The target is mitochondrial 5-demethoxyubiquinone hydroxylase.

Target sequence: MTVLRQTTPLDHLLTEAQRALDTVFGNPPANRPYPATDTGEPGMDSAQRRHAAGLMRINHVGEVCAQGLYFGQAAVARDPATREHLLEAAQEETDHLAWCATRLGELDSRPSLFNPLWYAGSYTIGTLAGLRGDGWNLGFVVETERQVEAHLDEHLVDLPAGDLRSRAVIRVMKEDEARHAEHAEQAGARRLPFPIPGAMALASRVMKTIAYRI

Starting binder sequence: TREEALELGIEFAKANIPFLRLNISISEERIRNGEDVGDVTIARDLFKANLAVFQASLALYKRLLREERQ

Every structure and binding outcome described here is a computational prediction, not a measurement.

The first variant, N16→F in the binder's first helix, is predicted to strengthen binding greatly. The asparagine has no stable contact with the target, whereas the phenylalanine rests against target G121 and T124. Glycine has no side chain, so it probably leaves a hollow in the target helix that a ring can cover. Nearby, binder F19 gains target I125, and binder F12 trades target V206 for L117. This becomes the best design so far.

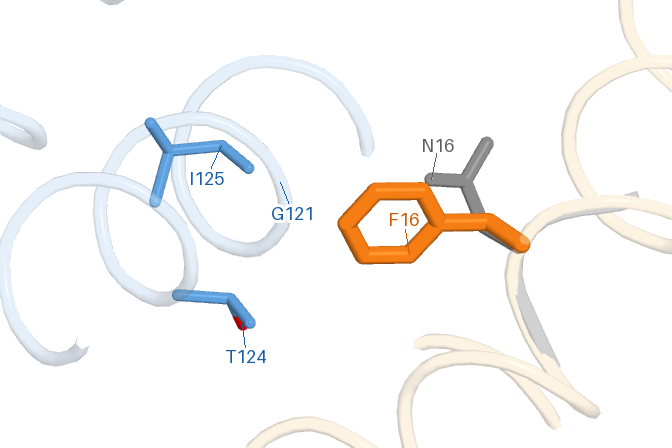
N16→F beside target G121, T124 and I125, with the old side chain in gray, the new one in orange and target residues in blue. In every panel, a dashed line is a polar contact in that particular model; the text follows the consensus of the predictions, so the two can differ.

Adding A43→D/D45→L/F54→E to the binder's second helix has a strongly negative predicted effect. Beforehand, A43 meets target L131, D45 grazes target L13, and F54 covers target L117, A120 and G121. Afterward, the binder cannot be placed reliably. Burying carboxylates against nonpolar surface is a plausible cause, but no single swap can be blamed.

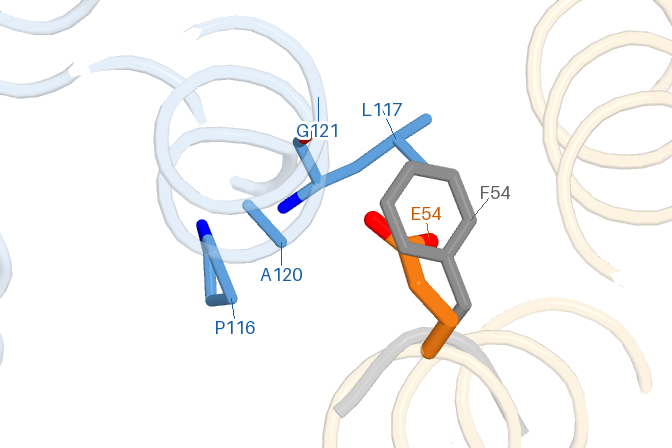
F54→E, shown with target P116, L117, A120 and G121.

L6→M is predicted to be neutral. In the first helix, leucine touches target F114 and I214. Methionine keeps only I214, which binder R2 now also reaches. Either hydrophobic side chain seems adequate beside these target loop residues, and L6 stays.

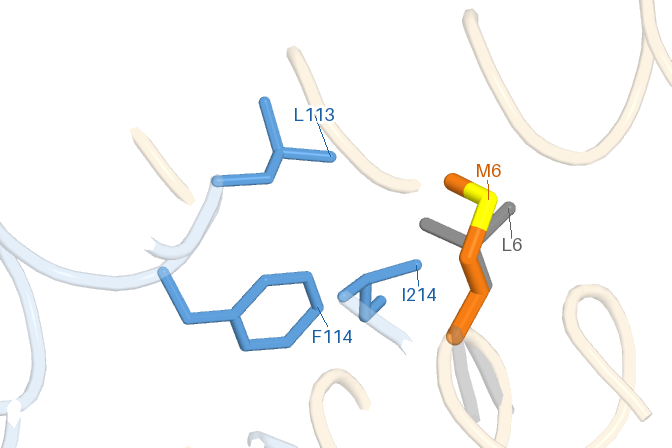
L6→M near target L113, F114 and I214.

N50→D likewise leaves predicted binding about where it was. From the second helix, both side chains lie against target A120 and hydrogen-bond to target T124. Their similar shape and shared ability to accept a bond from a hydroxyl may explain the tie. N50 is retained.

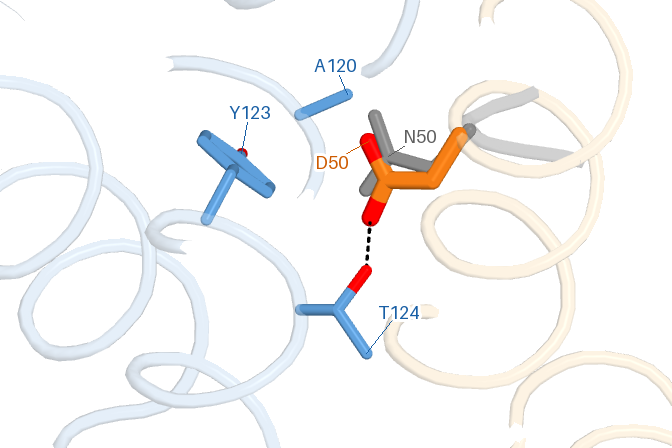
N50→D with target A120, Y123 and T124.

The swap F54→W is predicted to be highly deleterious. Tryptophan still meets target L117, A120 and G121, but neighboring binder V53 loses target P116 and A120, and binder F12 shifts from target L117 back to V206. The larger ring may prop the helices apart, suggesting that size matters here as well as hydrophobicity.

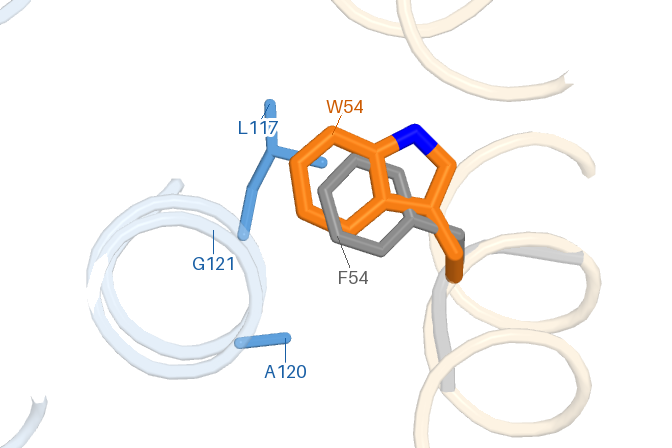
F54→W facing target L117, A120 and G121.

For F16→S, the predicted effect is negative. Serine gives up the ring's contacts with target G121 and T124, while binder F12 loses target L117 and binder F19 loses target I125. This largely reverses the first variant's changes and supports the idea that a small polar side chain leaves this space unfilled.

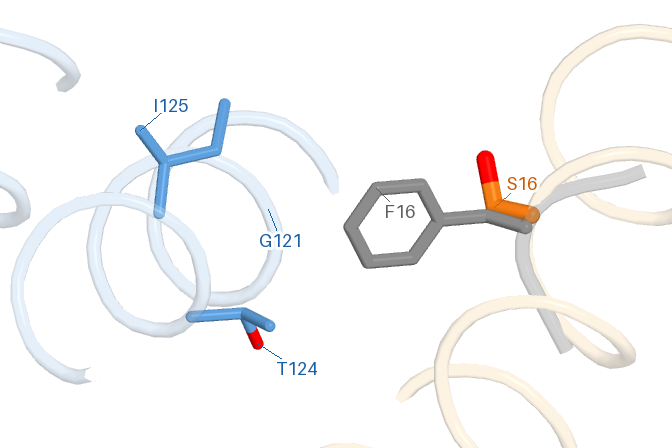
F16→S alongside target G121, T124 and I125.

L8→R makes no appreciable difference to predicted binding. This first-helix leucine contacts target T209 and I210, and arginine keeps I210, perhaps through the nonpolar stem of its side chain. Elsewhere, binder D36 gains a salt bridge to target R78, without a net benefit. The swap is not carried forward.

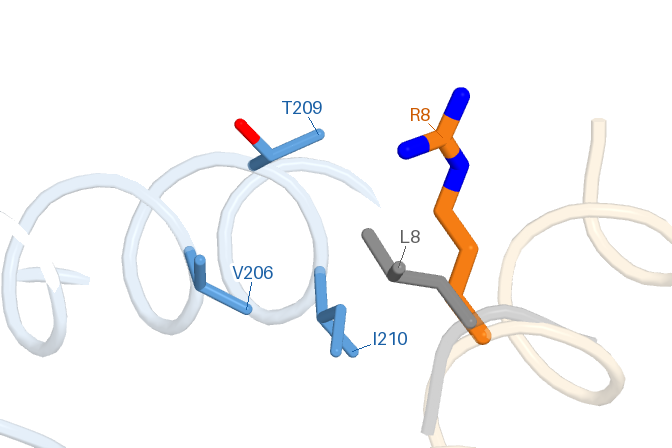
L8→R near target V206, T209 and I210.

Together, F16→L/G38→D/S57→T are predicted to weaken binding severely. In the best design so far, F16 sits on target G121 and T124, while in the second helix G38 has no lasting contact and S57 only brushes target P116. The variant has no dependable bound arrangement. Losing the ring could contribute, but the other swaps prevent a verdict on leucine itself.

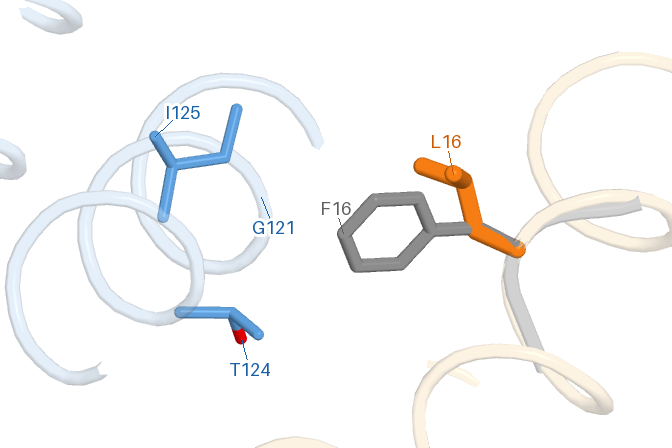
F16→L with target G121, T124 and I125.

F47→N, in the second helix, has a large negative predicted effect. Phenylalanine spans target T124, T127 and L128, whereas asparagine offers just a hydrogen bond to T127. Binder F12 also picks up target V206. A new polar bond is apparently poor compensation for the broad nonpolar surface that the ring buries.

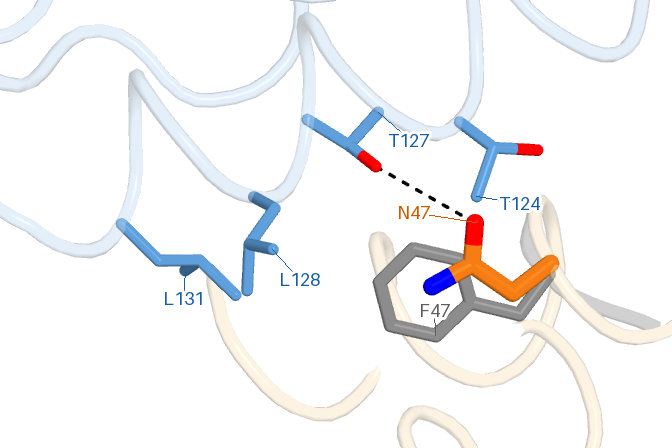
F47→N opposite target T124, T127, L128 and L131.

At the binder's N-terminus, T1→Y is predicted to be beneficial. Both threonine and tyrosine make only glancing contact with target R213, so the contacts do not explain the gain. The best design so far now carries Y1 along with F16.

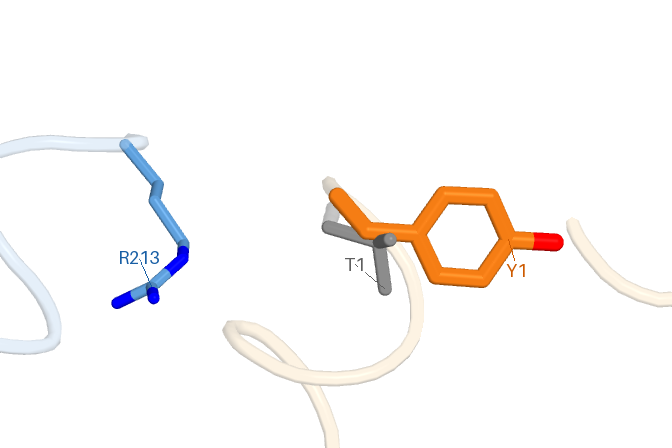
T1→Y beside target R213.

On that background, A43→M is predicted to weaken binding sharply. Methionine touches target L131 just as alanine does, but binder F19 loses target I125 and binder I42 loses target V76. There may be room for only a small side chain here, with anything longer disturbing the surrounding fit.

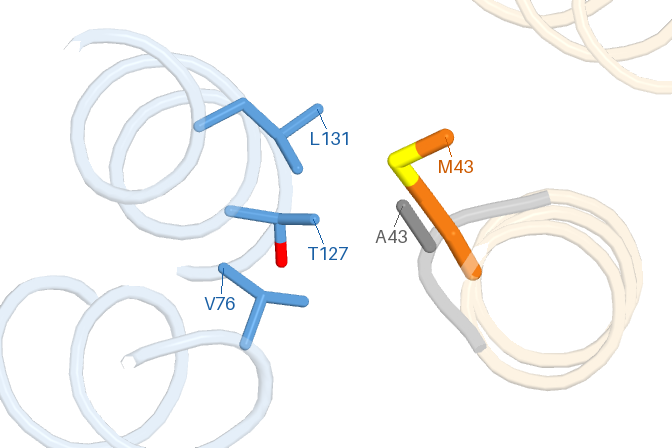
A43→M among target V76, T127 and L131.

F19→A is predicted to be deleterious. The ring reaches from the first helix to target I125 and L128, while alanine holds no consistent contact. Binder I42 also loses target V76. A methyl group is probably too short to cover these hydrophobic side chains, and F19 stays.

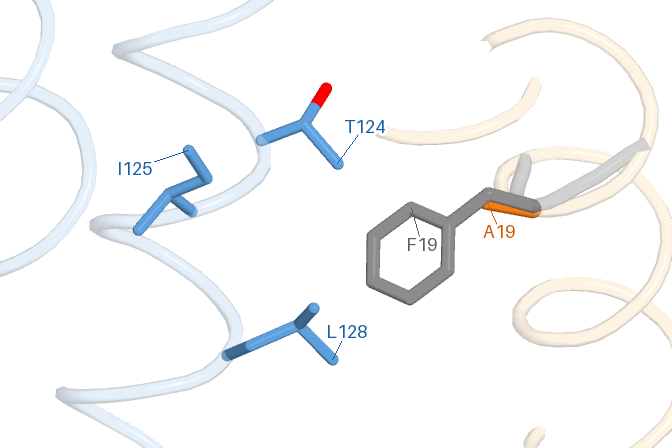
F19→A with target T124, I125 and L128.

The predicted effect of L46→R is neutral. Leucine, in the second helix, lies against target E16 and Y123. Arginine loses E16 but keeps Y123 and hydrogen-bonds to it, and binder N50 gains a hydrogen bond to the backbone of target A120. This partly polar spot seems to tolerate a charge, although no salt bridge to E16 appears. L46 is kept.

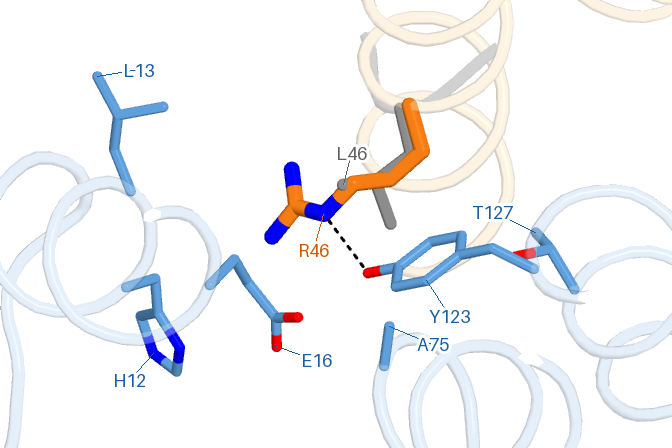
L46→R amid target residues including L13, E16 and Y123.

The combination A13→L/L46→M/N50→Y is predicted to be very deleterious. Before the swaps, A13 touches target L117, L46 meets target E16 and Y123, and N50 contacts target A120 and hydrogen-bonds to T124. With them, the binder's position is too uncertain to assign contacts. Extra bulk at binder positions 13 and 50 may crowd the interface, though the individual effects cannot be separated.

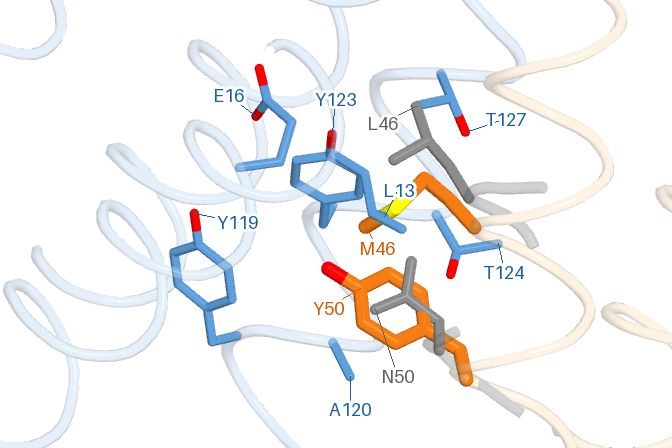
L46→M/N50→Y with target residues including E16, A120, Y123 and T124.

With Y1→S/D39→R/Y61→F, the predicted effect is positive. Serine, like tyrosine, only skims target R213. In the second helix, D39 forms a salt bridge with target R78 and touches target L131. Arginine gives up that bridge and lies against both residues, while hydrogen-bonding to the backbone of target V76, G130 and L131. Those bonds may offset the repulsion from R78.

Farther along the same helix, Y61 hydrogen-bonds to the backbone of target L113 and contacts L113, F114 and L117. Phenylalanine, lacking the hydroxyl, instead settles among target F114, I210 and I214. Other contacts shift too: binder L8 and F12 gain target V206, for example, while binder L64 loses target L113. All three swaps are kept, and none can be credited alone.

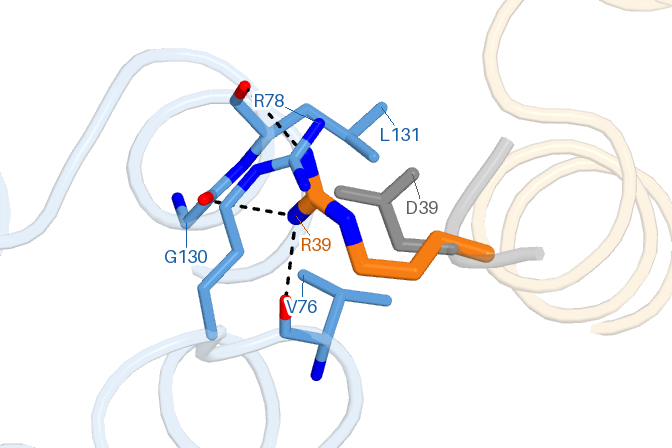
D39→R beside target V76, R78, G130 and L131.

This last variant is the best overall. It differs from the start by T1→S/N16→F/D39→R/Y61→F, has a confidently modelled interface, and is predicted to bind much more strongly.

Final binder sequence: SREEALELGIEFAKAFIPFLRLNISISEERIRNGEDVGRVTIARDLFKANLAVFQASLALFKRLLREERQ

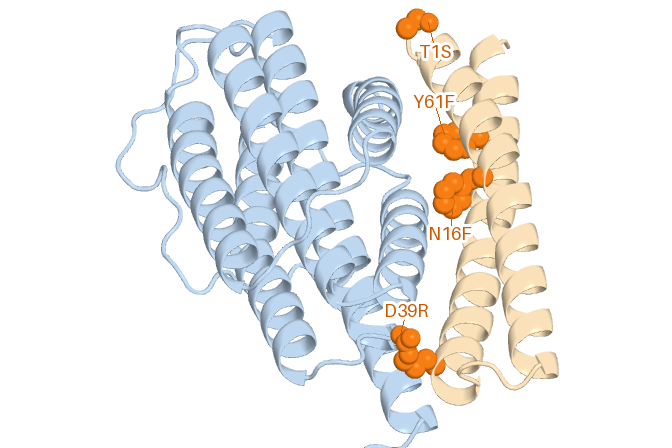
The whole final complex, with the target in pale blue, the binder in pale orange and side chains that differ from the start as orange spheres.

The predictions favor a binder that covers the target helix from L117 to L131 with closely fitted hydrophobic side chains. Binder F16, F19, F47 and F54 carry this interface: F16 and F54 lie over the small target G121, while F19 and F47 cover target L128 and its neighbors. Beside them, the favored binder has a small residue at 43 and a compact hydrogen-bonding partner for target T124 at 50. Binder R39 and F61 are supported only as a set with S1, and positions 6, 8 and 46 each tolerate the long, flexible replacement tried.

The predictions argue against small or polar replacements for the binder's central rings, enlarging F54 to tryptophan, and lengthening A43 to methionine. Acidic residues at binder positions 43 and 54 and added bulk at 13 and 50 also look unfavorable, although that evidence comes only from combined swaps.